# A minibinder against inositol monophosphatase

The starting design was a 72-residue minibinder that laid a four-stranded sheet against inositol monophosphatase, pairing its first strand with the target's N-terminal strand. All structures and binding effects described here were predicted by computation, and none was measured.

Target sequence: MLAGGKGVETRLNGKPMPALPALDLLQASMGIGLHPSVATDDRLEVVRFISDELRISFRCCGSATFSLIEVAMGETDSYVSLGDSTWDVMVGLPILANLGVSDTIDWDRIDLQARLRFACGSNDFLEKVRPLLEKVAIAASA

Starting design: QNLSDYFVFARVLKDGVEVRAYIYDKEKKHLYEFVAVRDEDGEEYASERRIGENVSEAEARRLIAEFLRRLQ

Predicted starting complex, target first:
């Protein structure tokens, strides 16, 4: 059982989880969520950037809820989202925060009824994707 | 919406994965439950509902603790 929350240490089967390992681009993979309501050019830019600039594998399956759990379990290193439901996001990101995973969410202005554009990963990952974030209007950290 | 406190957990079931979040809105004094399930076939189901209205922060924490105990 994986458990966590805002200000709550992330635990697996009741034991504290260690911080996730540092990014290794030679073996890295990422999740992506590209909701159909988001402009095609923005969604294609995410795929282009991953393929052309990062040159890492990616997966696009499931909701943000389960994609973020995959990050917590080490199956992927990061996640980039265009248009995921805020409900889905509220689940995974607090679990990840205590594992050393940063995000681009403005937590003071959360709207449960909205869809979000965000990224999460190590600080090194977020720095590497900064050009993408600027282009697709994902708010960089405050 | 100004969400100030929440608690999240996820558990692996024999035949799928269930994720639950309990989210407290301090301004509205509403307690929400979000549940998402991915079954063995990879199908996903999700729901959110308000499970408390006009609930103090202390009572919300108590209710969350009670719900978590039942999920063992």
């Amino acid at each position: 059982m994986l458990a966590g929350g805002k200000g709550v240490e992330t635990r697996l089967n009741g034991k504290p989880m260690p911080a996730l390992p540092a990014l290794d681009l030679l073996q890295a993979s990422m999740g992506i969520g590209l909701h159909p309501s988001v402009a095609t050019d923005d969604r294609l830019e995410v795929v282009r950037f991953i393929s052309d600039e990062l040159r890492i594998s990616f997966r696009c399956c499931g909701s943000a809820t389960f994609s973020l759990i995959e990050v917590a379990m080490g199956e992927t290193d990061s996640y980039v989202s265009l248009g995921d439901s805020t409900w889905d996001v509220m689940v995974g990101l607090p679990i990840l925060a205590n594992l050393g995973v940063s995000d681009t969410i403005d937590w003071d202005r959360i709207d449960l009824q909205a869809r979000l554009r965000f990224a999460c990963g190590s600080n090194d990952f977020l720095e590497k994707v900064r050009p993408l974030l600027e282009k697709v209007a994902i708010a960089a950290s405050a | 919406q100004n969400l100030s406190d929440y608690f999240v957990f996820a558990r692996v079931l024999k035949d799928g994965v269930e994720v639950r979040a309990y989210i407290y809105d301090k301004e509205k004094k509403h307690l929400y439950e979000f549940v998402a399930v991915r079954d063995e076939d990879g199908e996903e189901y999700a729901s959110e509902r308000r499970i408390g209205e006009n609930v103090s922060e202390a009572e919300a924490r108590r209710l969350i603790a009670e719900f978590l105990r039942r999920l063992q």

The binder's Tyr6, Val8 and Ala10 formed backbone hydrogen bonds with target Lys6, Gly4 and Leu2, respectively. Its sheet covered target Phe66, Trp87, Met90 and Val91, while its N-terminal loop reached target Ile110 and Leu112.

## The paired strand and the face of the sheet

In round 1, L3M/F34R underperformed the starting design in silico and was discarded. Binder Leu3 had touched target Ile110 and Leu112, and binder Phe34 had rested against target Trp87, Asp88 and Val91. Burying arginine in this largely nonpolar patch may have been costly, but the variant could not be placed reliably.

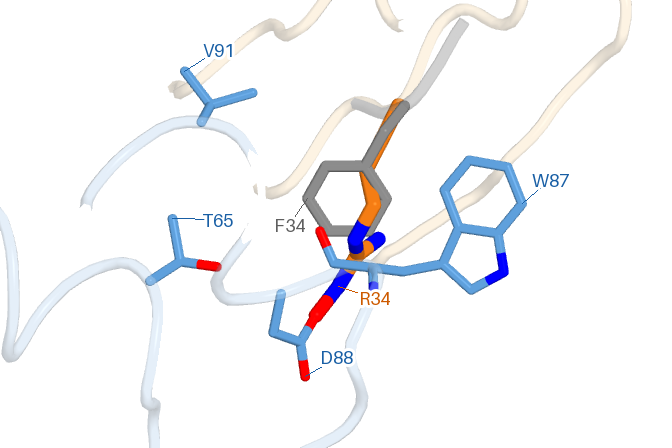
F34R beside target Trp87, Asp88 and Val91, with the old side chain gray, the new one orange and target residues blue. Each close-up shows one of several predicted models, with close polar atoms joined by dashes; the text goes by what most predictions agree on, which may be fewer bonds.

Round 2 tested A10S/F34Y, which ranked higher and became the working design. Binder Tyr34 retained contact with target Trp87 and Val91 and added hydrogen bonds to target Thr65 and Asp88. The first strand slipped by two residues: binder Ser10 paired with target Gly4 and also bonded to the backbone of target Val91, while binder Tyr6 lost its pairing. Both new hydroxyls plausibly helped, although neither was tested alone.

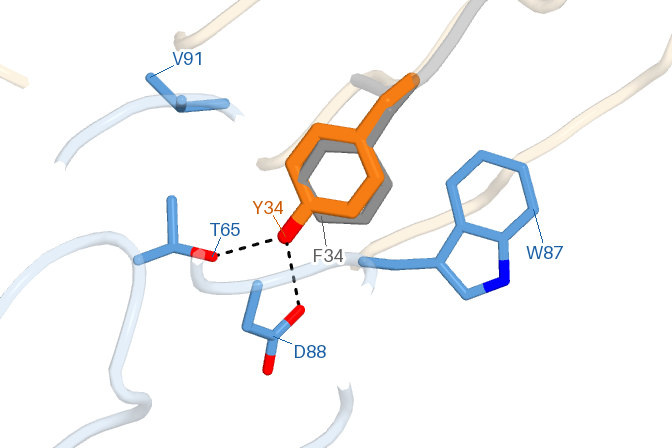
F34Y among target Thr65, Trp87, Asp88 and Val91.

V12M/R38I, in round 3, was computed to be strongly unfavorable and was dropped. Binder Val12 had paired with target Leu2 and contacted target Ile69, whereas methionine found no lasting partner. Binder residue 38 moved from target Phe66 to Thr65, and binder Val19 and Ala36 also left Phe66, so either region could account for the decline.

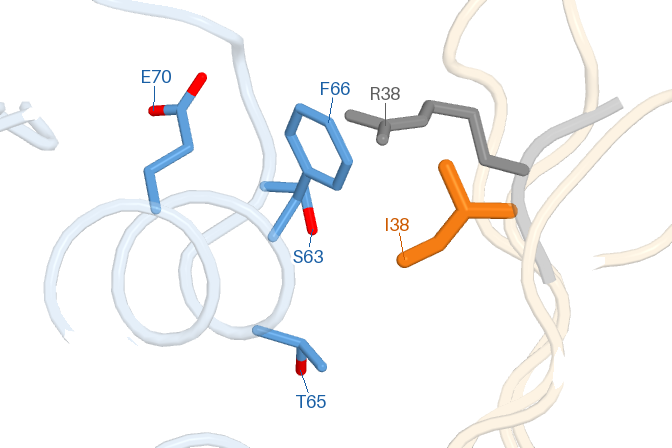
R38I near target Thr65, Phe66 and Glu70.

In round 4, S10W ranked lower, and serine was retained. The tryptophan reached target Leu2 and Ile69 but gave up the hydrogen bonds to target Gly4 and Val91. An indole was probably too bulky to let the strand sit closely here.

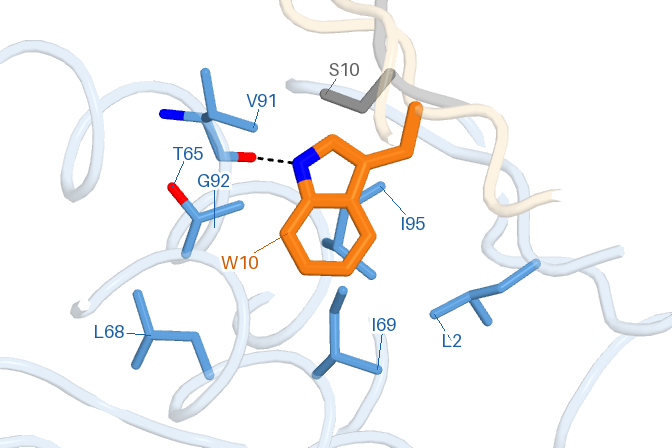
S10W among target Leu2, Ile69, Val91 and Ile95.

The V37I substitution of round 5 outperformed the working design in silico and was carried forward. Both side chains only grazed target Phe66, so local contacts did not explain the gain. Elsewhere, binder Asn2 acquired a hydrogen bond to target Asp108, and binder Arg11 met target Ala3.

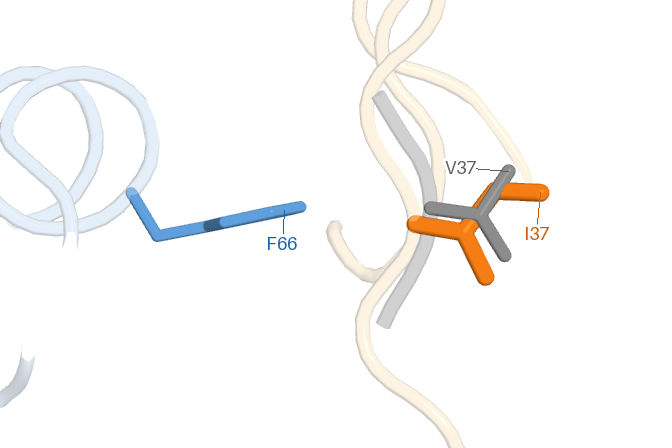
V37I beside target Phe66.

## The N-terminal loop and neighboring strands

Round 6 introduced N2Y, which was expected to hurt and was not kept. Binder Asn2 had hydrogen-bonded to target Asp108, but tyrosine merely brushed that loop. Backbone bonds from binder Gln1 and Leu3 to target Ile110 and Trp107 also disappeared, suggesting that the small amide helped align the two loops.

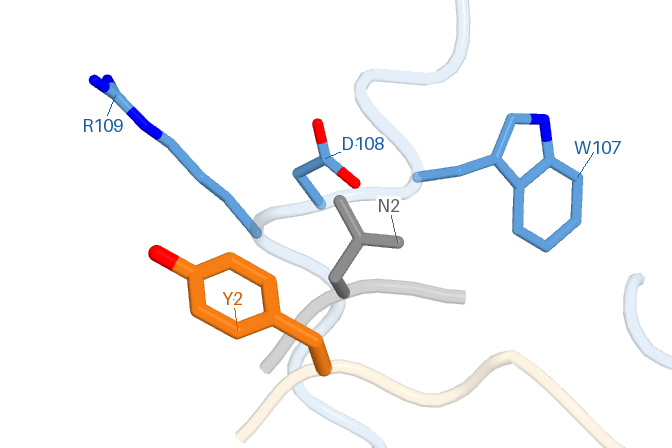
N2Y near target Trp107, Asp108 and Arg109.

L3T underperformed in silico in round 7 and was set aside. Binder Leu3 had nestled among target Lys6, Met90, Trp107 and Ile110, with a backbone bond to Trp107. Threonine contacted only target Asp108 and was probably too short and polar to anchor the loop.

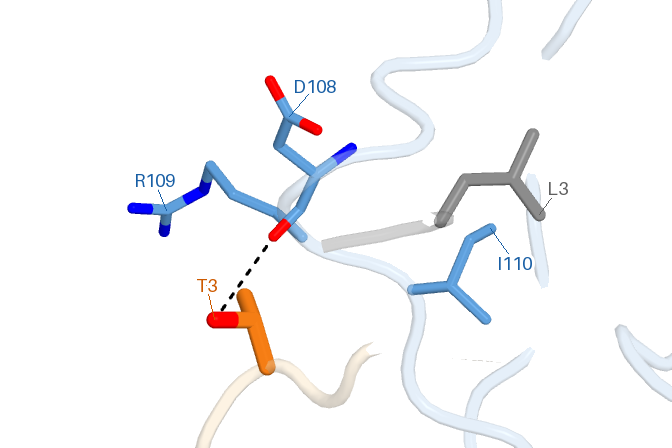
L3T near target Asp108, Arg109 and Ile110, with the old binder laid onto the new pose.

In round 8, N2K/I37D ranked far lower and was rejected. Despite its complementary charge, binder Lys2 did not take over the contact with target Asp108, and binder Leu3 detached from target Trp107. Binder Asp37 remained marginal to target Phe66, although aspartate's poor fit to strands may have added a penalty.

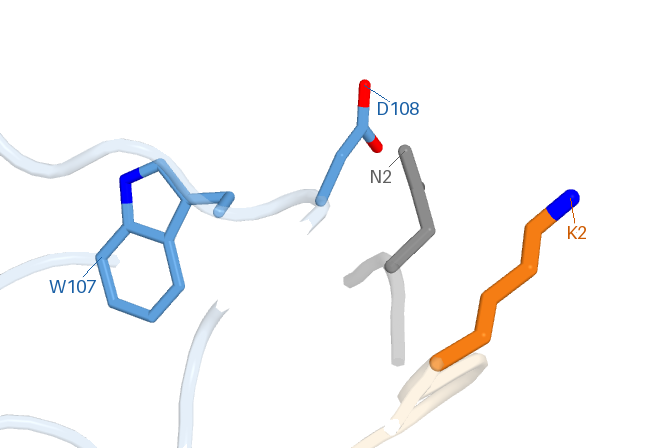
N2K beside target Trp107 and Asp108.

Round 9 combined V8W/A21L, which was computed to be unfavorable and went no further. Binder Trp8 reached target Pro94 and bonded to the backbone of target Met90, but lost valine's pairing with target Lys6. Binder Leu21 kept alanine's contact with target Val91 and also reached Met90. Binder Leu3 and Tyr6 left that methionine, perhaps crowded out by the larger side chains.

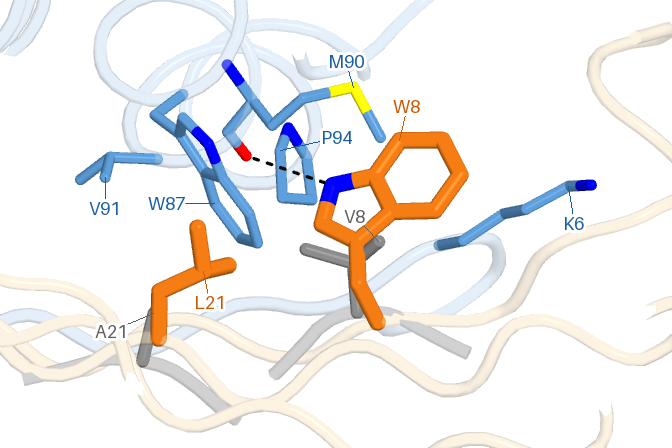
V8W/A21L among target Lys6, Met90, Val91 and Pro94.

With Y6E/V17L, round 10 ranked lower, leaving the working design unchanged. Binder Tyr6 had covered target Met90, Ile110 and Leu112, a nonpolar surface that glutamate did not engage. Binder Leu17 met target Phe66 more fully than valine had, apparently without offsetting that loss.

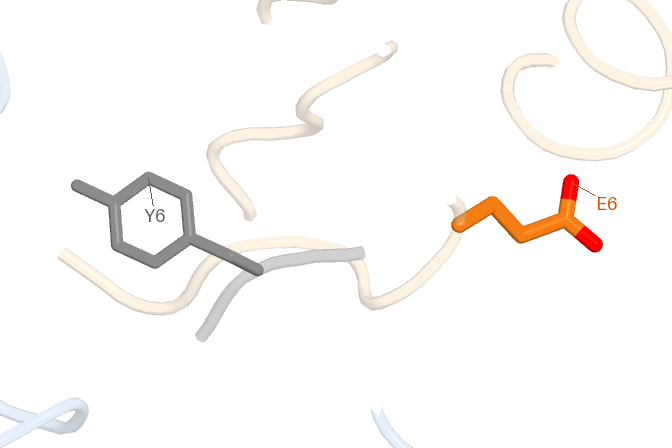
Y6E, with the old binder laid onto the new pose and no target residue close enough to draw.

In round 11, L13W/I23M was expected to hurt and was discarded. Binder residue 13 lost contact with target Met1, while binder Met23 added target Met90 to the existing Trp87 contact. Hydrogen bonds to target Asp108 and Ile110 were also lost, and neither substitution could be singled out as the cause.

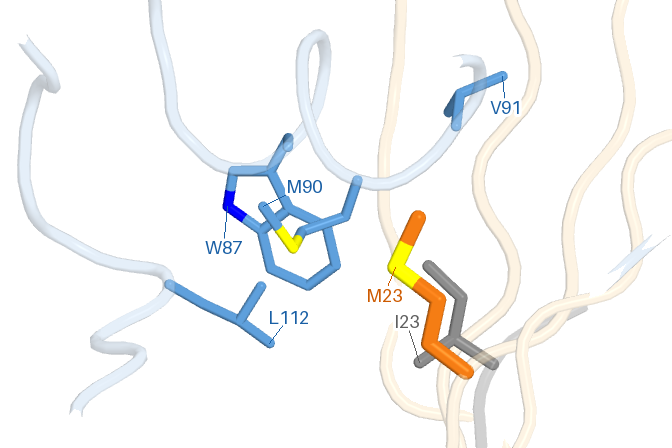
I23M near target Trp87, Met90, Val91 and Leu112.

## The fourth strand and the interface margins

E48I, tested in round 12, underperformed in silico, so glutamate stayed. Both side chains lay against target Trp87, and the contacts offered no clear explanation for the difference.

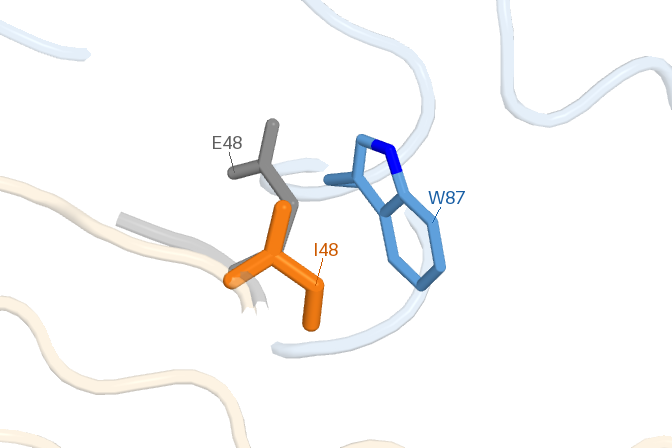
E48I beside target Trp87.

Round 13 brought Q1E/Y6D, which was computed to be strongly unfavorable and was dropped. Binder residue 1 lost its backbone bond to target Ile110 and only skimmed target Asp108, while binder Asp6 abandoned the nonpolar patch that tyrosine had covered. Added negative charge near target Asp108 may have compounded the loss of the ring.

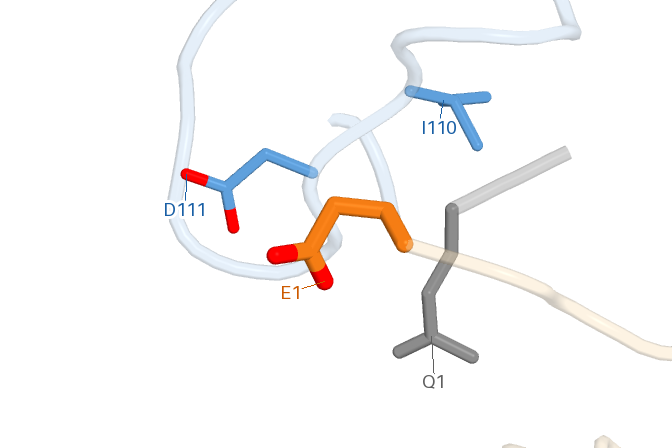
Q1E near target Ile110 and Asp111.

In round 14, R38V/E44D ranked far lower and was not retained. Binder Glu44 had hydrogen-bonded to the backbone and side chain of target Ser63 and leaned on target Phe66. Aspartate held none of these contacts, possibly for lack of reach. Binder Val38 kept arginine's contact with Phe66 and added target Thr65, but the whole pose shifted and the binder's N-terminal loop lost hydrogen bonds.

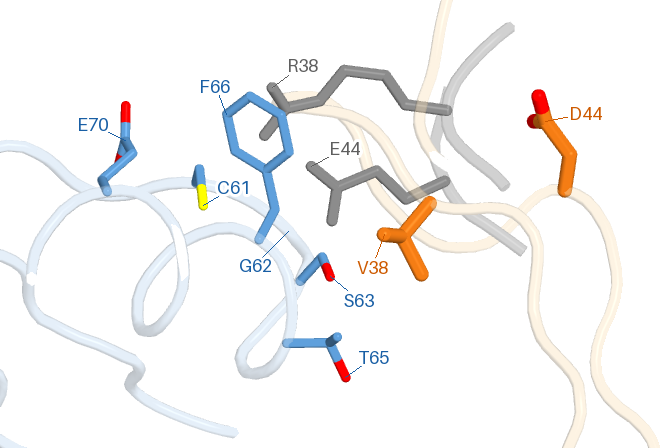
R38V/E44D near target Ser63, Thr65, Phe66 and Glu70.

L13H/E44K greatly underperformed in silico in round 15 and was rejected. Binder His13 preserved leucine's contact with target Met1, whereas binder Lys44 disengaged from target Ser63 and Phe66. Lysine's side chain cannot accept hydrogen bonds as glutamate's does, making it the likelier cause, although it was not tested alone.

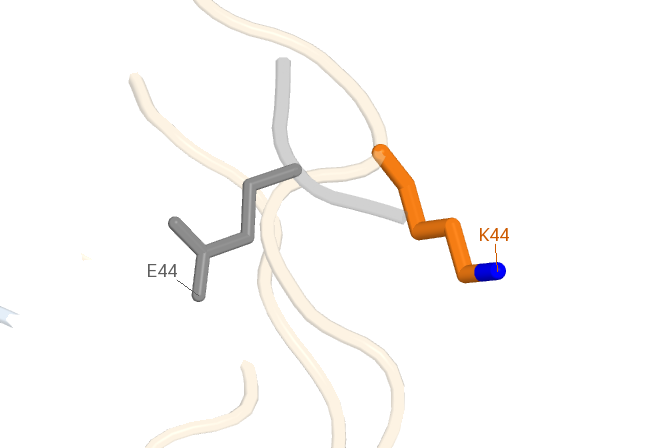
E44K, with the old binder laid onto the new pose and no target residue near enough to show.

Round 16 examined L3E/I37M, which was expected to hurt and was set aside. Binder Glu3 left leucine's site beside target Met90 and Trp107 for a glancing contact with target Asp108, consistent with a site that disfavors polar side chains. Binder Met37, like isoleucine, scarcely reached target Phe66.

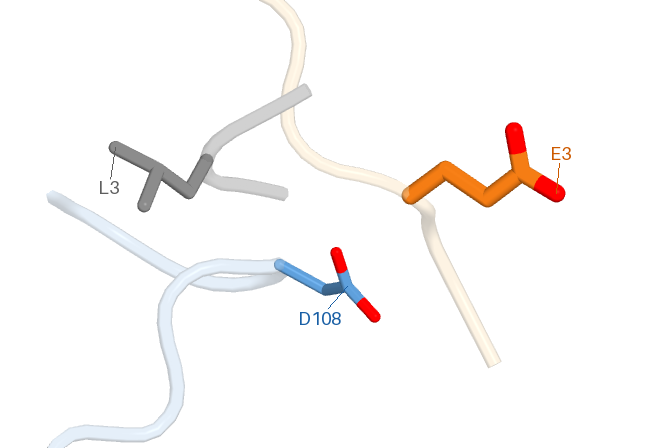
L3E near target Asp108, with the old binder laid onto the new pose.

In round 17, L3F/A46S was computed to be favorable and became the working design. Binder Phe3 kept leucine's contacts with target Lys6, Met90 and Trp107, including the backbone bond, and exchanged target Ile110 for Pro94. Binder residue 46 had no persistent target contact before or after. The ring may have filled the site better, but the two effects were not separated.

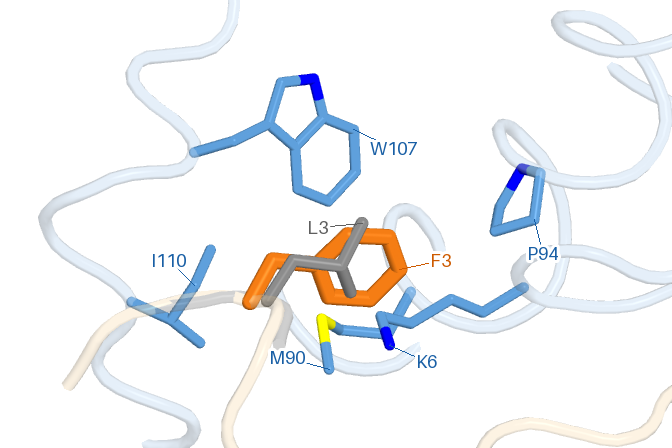
L3F among target Lys6, Met90, Pro94, Trp107 and Ile110.

## The interface as a whole

The best design carried L3F/A10S/F34Y/V37I/A46S. It ranked far higher than the starting design, and its interface was predicted with confidence.

Final design: QNFSDYFVFSRVLKDGVEVRAYIYDKEKKHLYEYVAIRDEDGEEYSSERRIGENVSEAEARRLIAEFLRRLQ

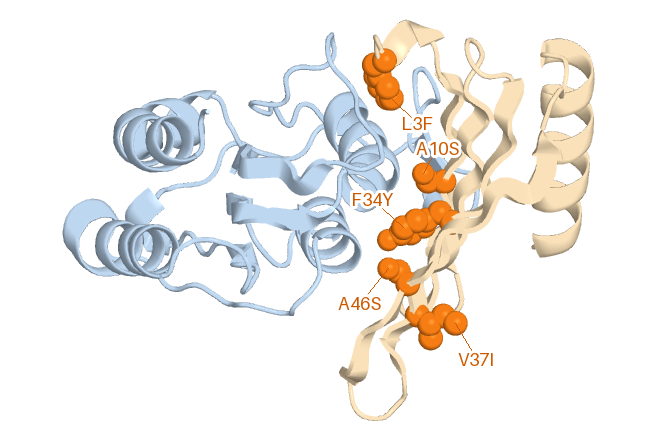
The final complex, with the target pale blue, the binder pale orange and side chains that differ from the start as orange spheres.

The predictions favored a binder whose first strand paired with target Lys6, Gly4 and Leu2 through compact residues, namely Val8, Ser10 and Val12. On the sheet, they favored a tyrosine at binder position 34, with its ring against target Trp87 and Val91 and its hydroxyl near target Thr65 and Asp88. Binder Val19, Ala36 and Arg38 covered target Phe66, with the arginine also forming a salt bridge to target Glu70, and binder Glu44 supplied a long hydrogen-bond acceptor for target Ser63.

Near the binder's N terminus, the preferred residues were asparagine at position 2 for target Asp108, a large hydrophobe at position 3 for target Met90 and Trp107, and tyrosine at position 6 for target Ile110 and Leu112. Binder Ile37 and Glu48 were also preferred, for reasons the contacts left unclear. The predictions disfavored designs that added bulk along the paired strand, put polar or acidic residues at position 3 or acidic ones at position 6, placed arginine at position 34, or shortened or reversed the charge of Glu44.